A binder at this site on MabA, a bacterial 3-oxoacyl-[acyl-carrier-protein] reductase, has two kinds of chemistry to satisfy at once. The target's loops are rich in serine and glycine, whose polar groups need hydrogen-bond partners once water is displaced, while methionines, prolines and a phenylalanine lie among them and offer nonpolar surface.

Target sequence: MTRVAVVTGGASGMGEATCHELGRRGHAVAVLDLDEVAAQRVVDSLRADGVSALAVGVDVSDHAAVGEAFAKVRTELGPVHILVTSAGMVAFAPSIEITPADWKRVIDVNLTGTFYCCQSALPDMIEAGWGRIVMISSSSAQRGSPGMAHYAASKGALISLTKSFAREYGPTGITVNNIPPSGIETPMQHQSQAEGHLPPNEQMAASIPIGHLGTGDDIAAAVGFLCSEEAGFITGQTLGVNGGSVM

Starting design, a 73-residue minibinder: SINFDLPALALLSHIDDPKLKEEVKEKTKEAKEAQAKGDKEEVKKAKDFFAFLLYFHVGTPSPKSVDFPTRSS

The two are predicted to dock like this:
């Protein structure tokens, strides 16, 4: 069944791979990203494959801008029934040196921005009696990371938000899950590997039980399944996609 | 200037392989030396090294999403 899907952070990384997977499954795809030019390149690629798609430049931490972005998606593609939140930023500081402004910035993008997108998408899902929300979290949400307390807190909060929304909206046919990825390679690393500036794939794969690196397509496949009709009994869950590297 | 100790600290907490841990430590030292010398190409290579390994081990949204910390000095 064709649905309208919004992917935040859809112009790069795992979000980009997710856009292509949802398009391959027959969904219309709205690519939301801070970088509208990069989002348009993804949309051009989707349209070349026959996918209805739209690019919207948006800072997810801006509540009014998020509302306008979702209104544009509704006007041009239709009501939103699939939301994947992959937008995020990464920052570092010793915990005692994290300034209020640094803390606020990370929380605003990673947590508050995810909430704003959910808040904008939920009315359409409630009206339909059907919806899928998948949040891209992080292994830092599961394990913590020294030097990244604000990042880890923001991603850890997505696990709690997953559970709260799952319990609140489950009666309306909406499922809410999150994926903490690990062990995923990107083509952007290949030149640095060929030049000897990054470890080769064989070395990086040595600690992965499945014996090889994942790709954005592995994340995208899990997202695509969680967004399918068949996944309707899976909600409130944290589904690690990591080849067994994080348990 | 970039404080390479911080992304290294985070990354080392996610790595079990002793050989890869040693590479991270060596790259951190090389990055600091390159930065002190103003070697912009080597600093860029170091940023790529950390960005890709953080994406891989931590599951950051994209290698492009890493905001490298600066030293106040």

All structures and binding outcomes here are computational predictions, not measurements.

The first candidate swaps binder leucine 54 to proline and scores below the starting design, which remains the running best. Leu54, in helix 3, rests against target Phe92, whereas the proline variant cannot be placed reliably. Proline lacks a backbone NH, so it may disturb the helix as well as remove the leucine's contact.

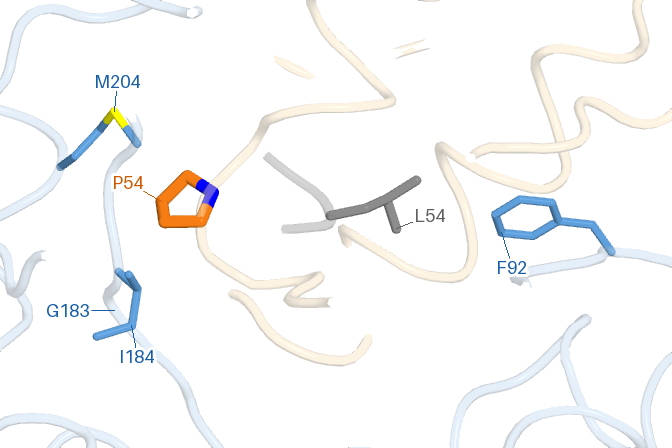
Leucine 54 to proline, overlaid on the earlier pose, with the old side chain gray, the new one orange and target Phe92, Gly183, Ile184 and Met204 blue. Throughout, dashed lines are the polar contacts of just the one model drawn; the description keeps to bonds found in a majority of the models.

Changing phenylalanine 56 to isoleucine scores above the running best and is carried forward. Ile56 keeps the backbone hydrogen bond with target Gly183 and the packing against Gly183, Met204 and Leu213, but gives up Ile184 and Ile208. Elsewhere, binder Asp17 gains contacts with target Ala206 and Ser207, while binder Ala10 and His57 lose theirs with target Phe92 and Ser139 respectively. The smaller side chain may let the binder settle more favorably overall.

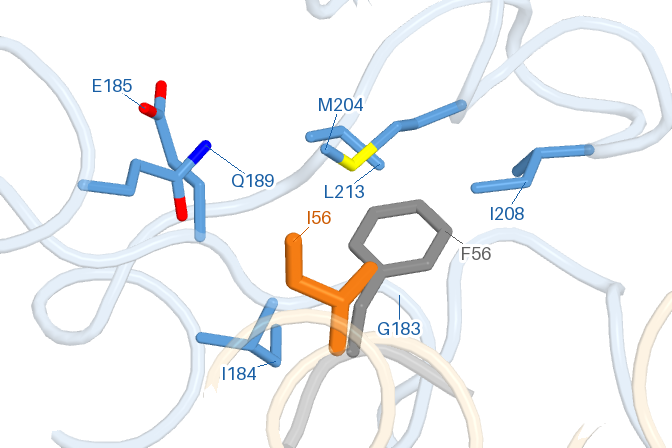
Phenylalanine 56 to isoleucine, with target Gly183, Ile184, Met204, Ile208 and Leu213.

Glutamate 23 to aspartate scores about level with the running best and is not kept. The glutamate only grazes target Pro199 and Gln203, while the shorter aspartate hydrogen-bonds to Gln203. That bond may do little more than replace one with water.

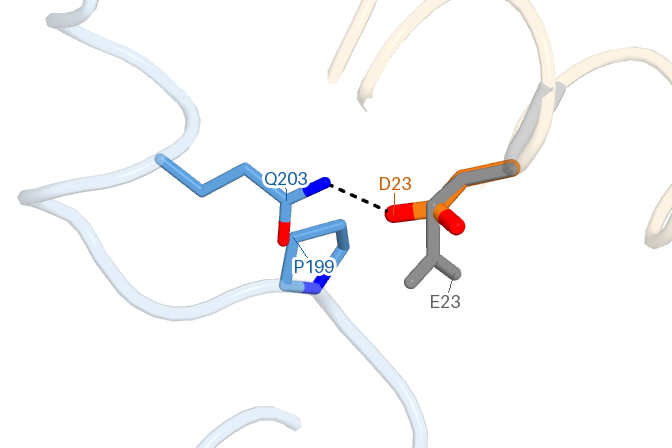
Glutamate 23 to aspartate, beside target Pro199 and Gln203.

The next candidate pairs phenylalanine 52 to isoleucine with aspartate 67 to glutamate. It scores above the running best and replaces it. Ile52 covers the same target residues as the ring did: Thr186, Met188, Gln189 and Leu198. Binder Glu67 retains the backbone hydrogen bond with target Val90 and adds packing against Met89, though the aspartate's salt bridge to Arg105 is absent here. Either swap could account for the gain.

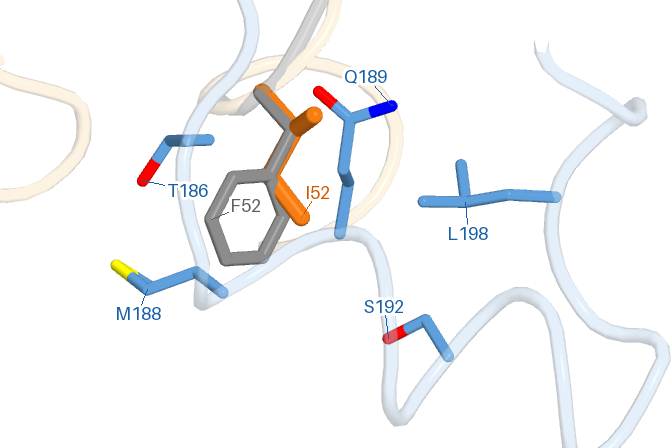
Phenylalanine 52 to isoleucine, among target Thr186, Met188, Gln189 and Leu198.

With aspartate 16 to glutamate, the design scores much as before, and the running best stands. Either acid in this binder loop merely brushes target Ser207, so the extra length finds nothing new.

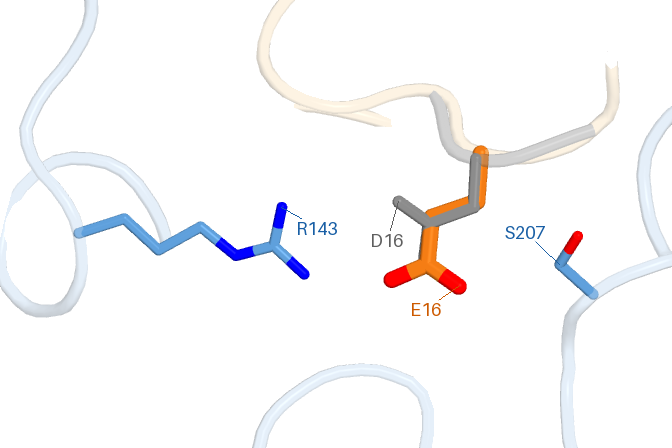
Aspartate 16 to glutamate, near target Arg143 and Ser207.

Swapping lysine 45 to glutamate also scores about even and is not adopted. Both side chains lie against target His197 and hydrogen-bond to it. The glutamate comes close to the like charge of target Glu195 without evident cost, suggesting that charge matters little at this position.

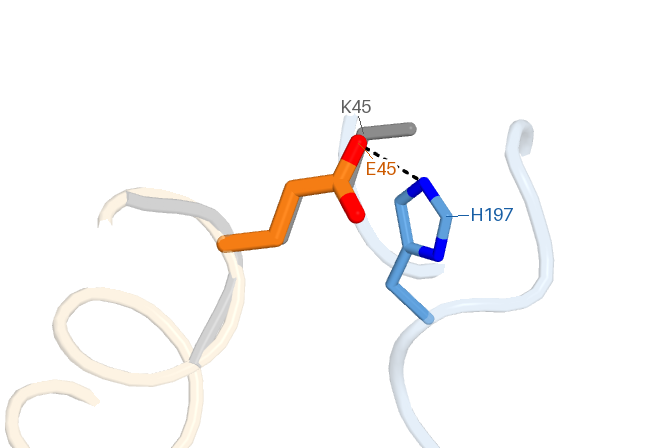
Lysine 45 to glutamate, next to target His197.

Proline 7 to phenylalanine, histidine 14 to valine and glycine 59 to tryptophan together score far below the running best and are dropped. Binder Phe7 still meets target Phe92, but Val14 cannot make the histidine's hydrogen bonds to target Ser139 and Ser145. Where the glycine made only glancing contact, binder Trp59 presses against target Val90, Phe92, Met148 and Tyr151. Lost polar bonds or crowding may outweigh this added packing.

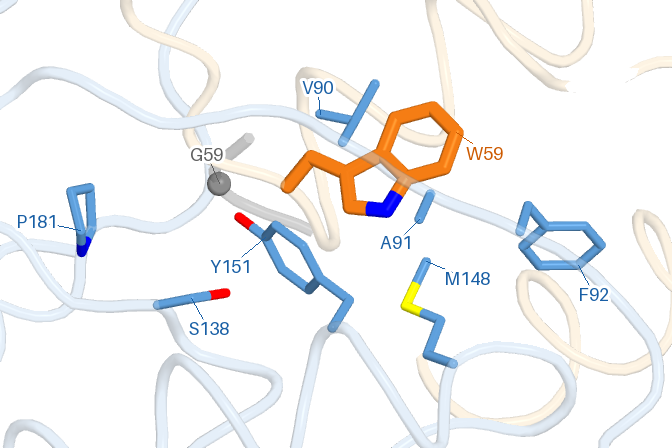
Glycine 59 to tryptophan, with target Val90, Phe92, Met148 and Tyr151.

A candidate combining histidine 14 to asparagine, aspartate 17 to serine and proline 63 to tyrosine scores far below the running best too. Binder Asn14 hydrogen-bonds to target Arg143 and Ser145 but no longer to Ser139. Ser17 loses the aspartate's hold on target Ala206 and Ser207, while Tyr63 touches target Thr186 and Met188 as the proline did. The losses at binder positions 14 and 17 are plausible causes, though neither is isolated.

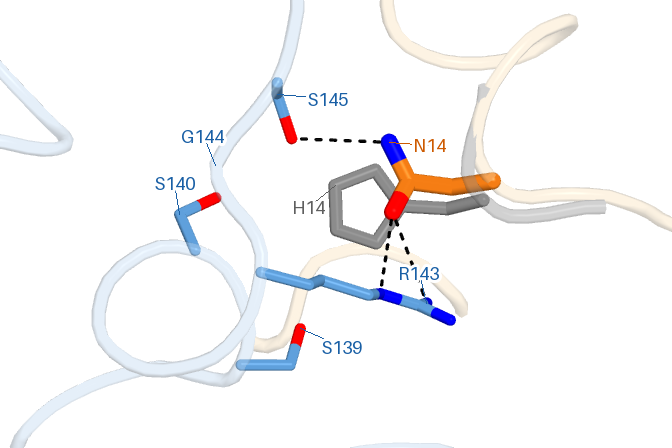
Histidine 14 to asparagine, with target Ser139, Arg143 and Ser145.

Proline 7 to arginine with leucine 9 to phenylalanine scores far below the running best, and neither is kept. The new side chains retain their target partners, Phe92 and Pro146 respectively, so their own contacts do not explain the fall. Farther away, binder Ser65 and Val66 lose contact with target Val90, which hints at a wider shift in fit.

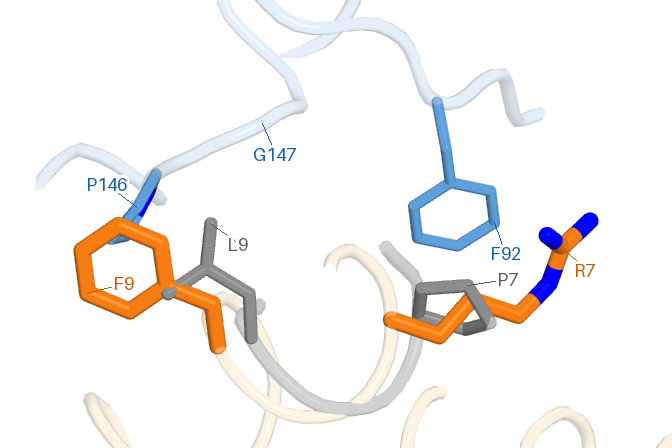
Leucine 9 to phenylalanine and proline 7 to arginine, with target Phe92, Pro146 and Gly147.

Another candidate changes leucine 9 to glycine, aspartate 17 to isoleucine and glutamate 67 to lysine. It scores far below the running best and has no dependable bound structure. The original residues touch separate target patches: Pro146, Ala206 with Ser207, and Met89 with Val90. Glycine could loosen helix 1 and lysine could be repelled by target Arg105, but both ideas are inferences.

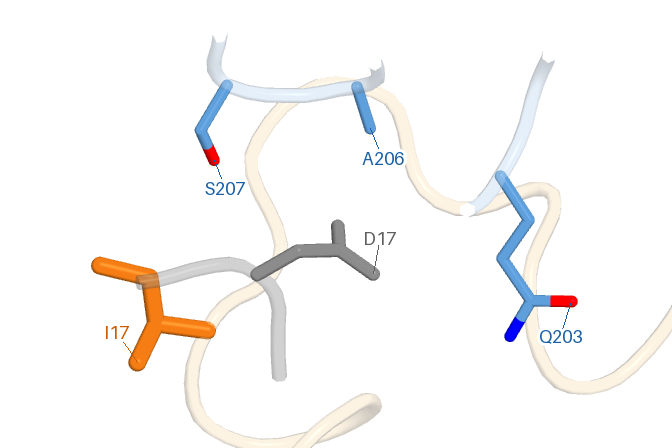
Aspartate 17 to isoleucine, overlaid on the earlier pose, with target Gln203, Ala206 and Ser207.

Aspartate 48 to glutamate scores on a par with the running best, which stays. The aspartate has no lasting contact with the target, and the longer glutamate reaches target Ser192 to form a hydrogen bond. As at binder position 23, a new polar contact brings no clear predicted benefit.

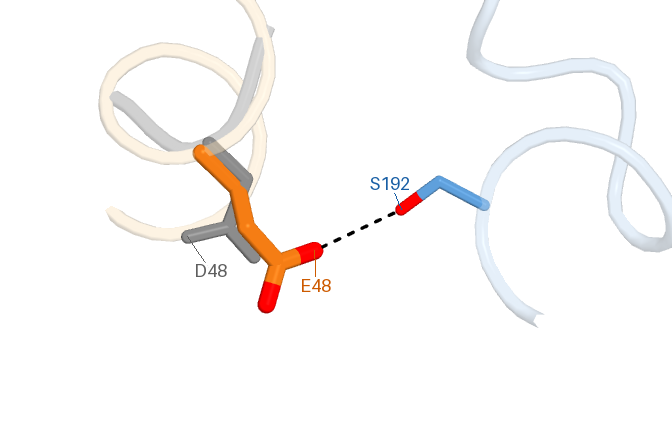
Aspartate 48 to glutamate, beside target Ser192.

Combining leucine 9 to methionine, leucine 54 to lysine and glutamate 67 to leucine scores far below the running best. The binder's placement becomes too uncertain to tell what happens to the old contacts with target Pro146, Phe92, Met89 and Val90. A charged lysine may be a poor substitute for leucine against target Phe92, which would agree with the proline result, but the other swaps may also contribute.

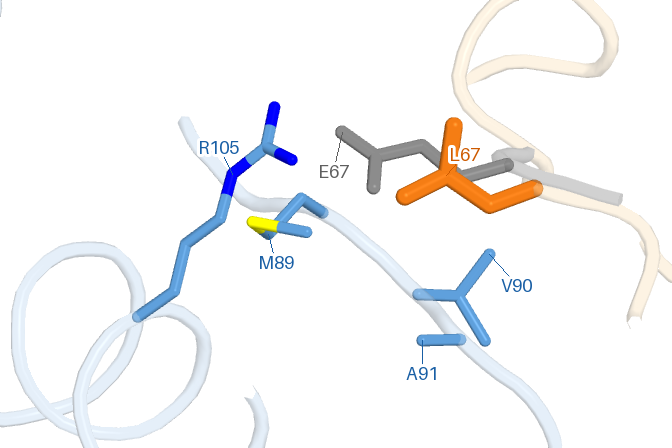
Glutamate 67 to leucine, with target Met89, Val90, Ala91 and Arg105.

Leucine 6 to methionine, proline 7 to tryptophan and isoleucine 56 to tyrosine make a candidate that scores far below the running best, again without a trustworthy placement. In the running best, binder Leu6 covers target Phe92, Ala93 and Pro94, and binder Pro7 joins it on Phe92. Ile56 fits against target Gly183, Met204 and Leu213. The large rings may be too bulky for these patches.

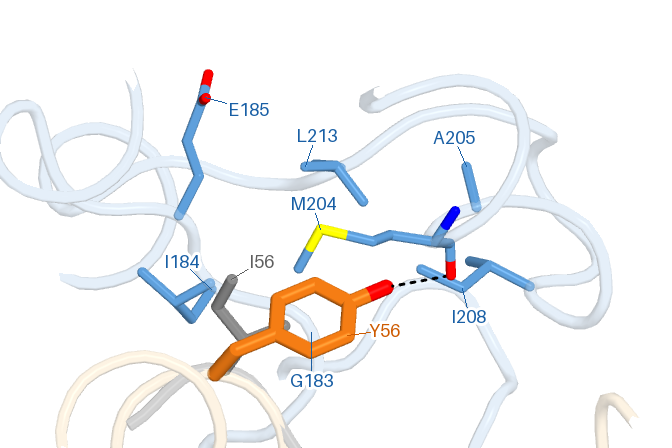
Isoleucine 56 to tyrosine, with target Gly183, Ile184, Met204 and Leu213.

The set of isoleucine 15 to leucine, tyrosine 55 to phenylalanine and isoleucine 56 to leucine scores below the running best and is left behind. Position 15 makes no steady contact either way, Phe55 still meets target Met14, Ile184 and Thr186, and Leu56 keeps the isoleucine's partners. These contacts leave the decline unexplained. One possible factor is that binder His14 loses its bond to target Ser139 and its packing against Arg143.

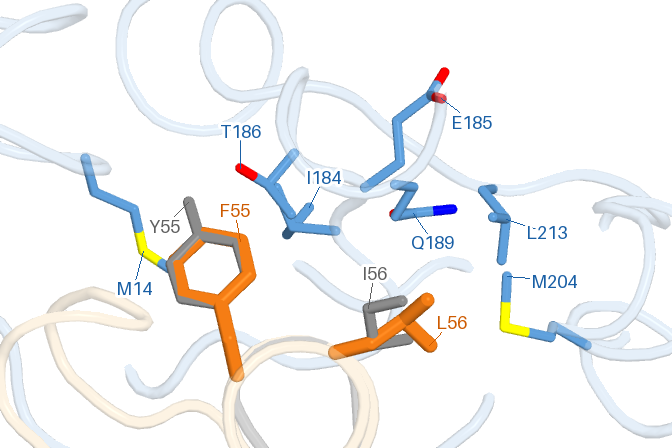
Isoleucine 56 to leucine and tyrosine 55 to phenylalanine, with target Met14, Ile184, Thr186, Met204 and Leu213.

With alanine 10 to phenylalanine and serine 65 to tryptophan, the design scores far below the running best. Both positions keep their old contacts, and the rings reach further, Phe10 to target Ser145 and Trp65 to target Leu34. Binder His14, however, loses target Ser139. Since Phe10 sits one helical turn from that histidine, it may be pushing it aside.

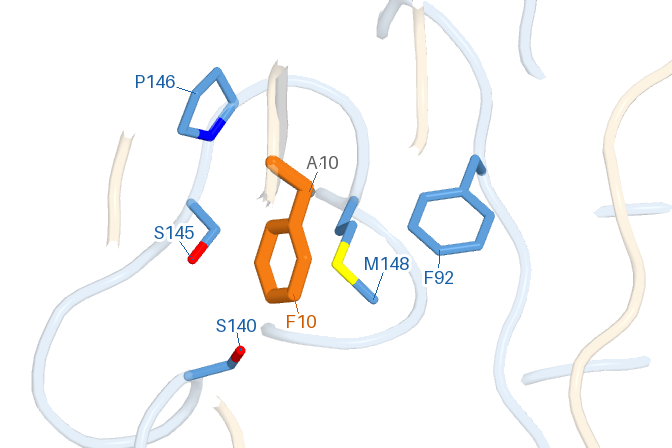
Alanine 10 to phenylalanine, with target Phe92, Ser145 and Met148.

Asparagine 3 to aspartate, lysine 45 to glutamate and threonine 60 to isoleucine together score above the running best, and all are carried forward. Position 3 has no steady target contact before or after. Glu45, which made little difference alone, stays against target His197 without the lysine's hydrogen bond. Binder Ile60 keeps target Val90 and adds Tyr151, both suitable neighbors for a nonpolar side chain. Nearby, binder Pro61 and Ser65 gain hydrogen bonds to the backbones of target Met14 and Gly88, as the loop sheds some packing. Ile60 may be reseating this loop, although its effect is not isolated.

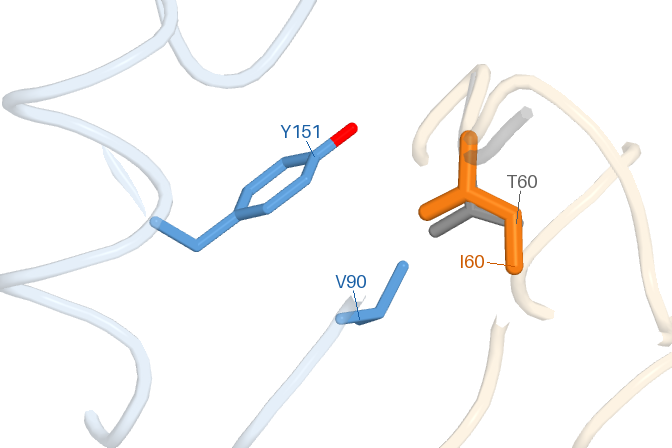
Threonine 60 to isoleucine, with target Val90 and Tyr151.

This candidate is the best overall, scoring far above the start with a confidently predicted interface. It differs from the start by Asp3, Glu45, Ile52, Ile56, Ile60 and Glu67, and here Glu67 forms a salt bridge with target Arg105.

Final sequence: SIDFDLPALALLSHIDDPKLKEEVKEKTKEAKEAQAKGDKEEVKEAKDFFAILLYIHVGIPSPKSVEFPTRSS

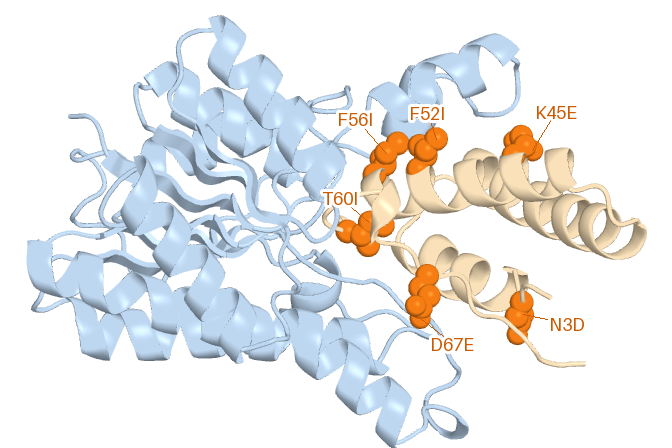
The whole final complex, with the target pale blue, the binder pale orange and the side chains that differ from the start as orange spheres.

The predictions favor a binder that combines medium-sized nonpolar side chains with hydrogen bonds to the target's backbone. The clearest preference is isoleucine over phenylalanine at binder position 56, against target Gly183, Met204 and Leu213. Isoleucines at 52 and 60 and glutamate at 67 belong to favored combinations. Binder Tyr55 covers target Met14, Ile184 and Thr186, while the binder backbone pairs with target Gly183 at position 56, Ser139 at 58, Met14 at 61 and Val90 at 65 and 67. Around target Phe92 and Pro146, the favored design keeps binder Leu6, Pro7, Leu9, a small Ala10 and Leu54, with binder His14 bridging target Ser139 and Ser145.

The predictions disfavor proline at binder position 54. On the weaker evidence of combined swaps, they also argue against lysine there, bulky residues at 7, 10 and 59, replacing Leu9, and changes that separate His14 from target Ser139. Extra hydrogen bonds from binder positions 23 or 48 offer little expected gain in binding.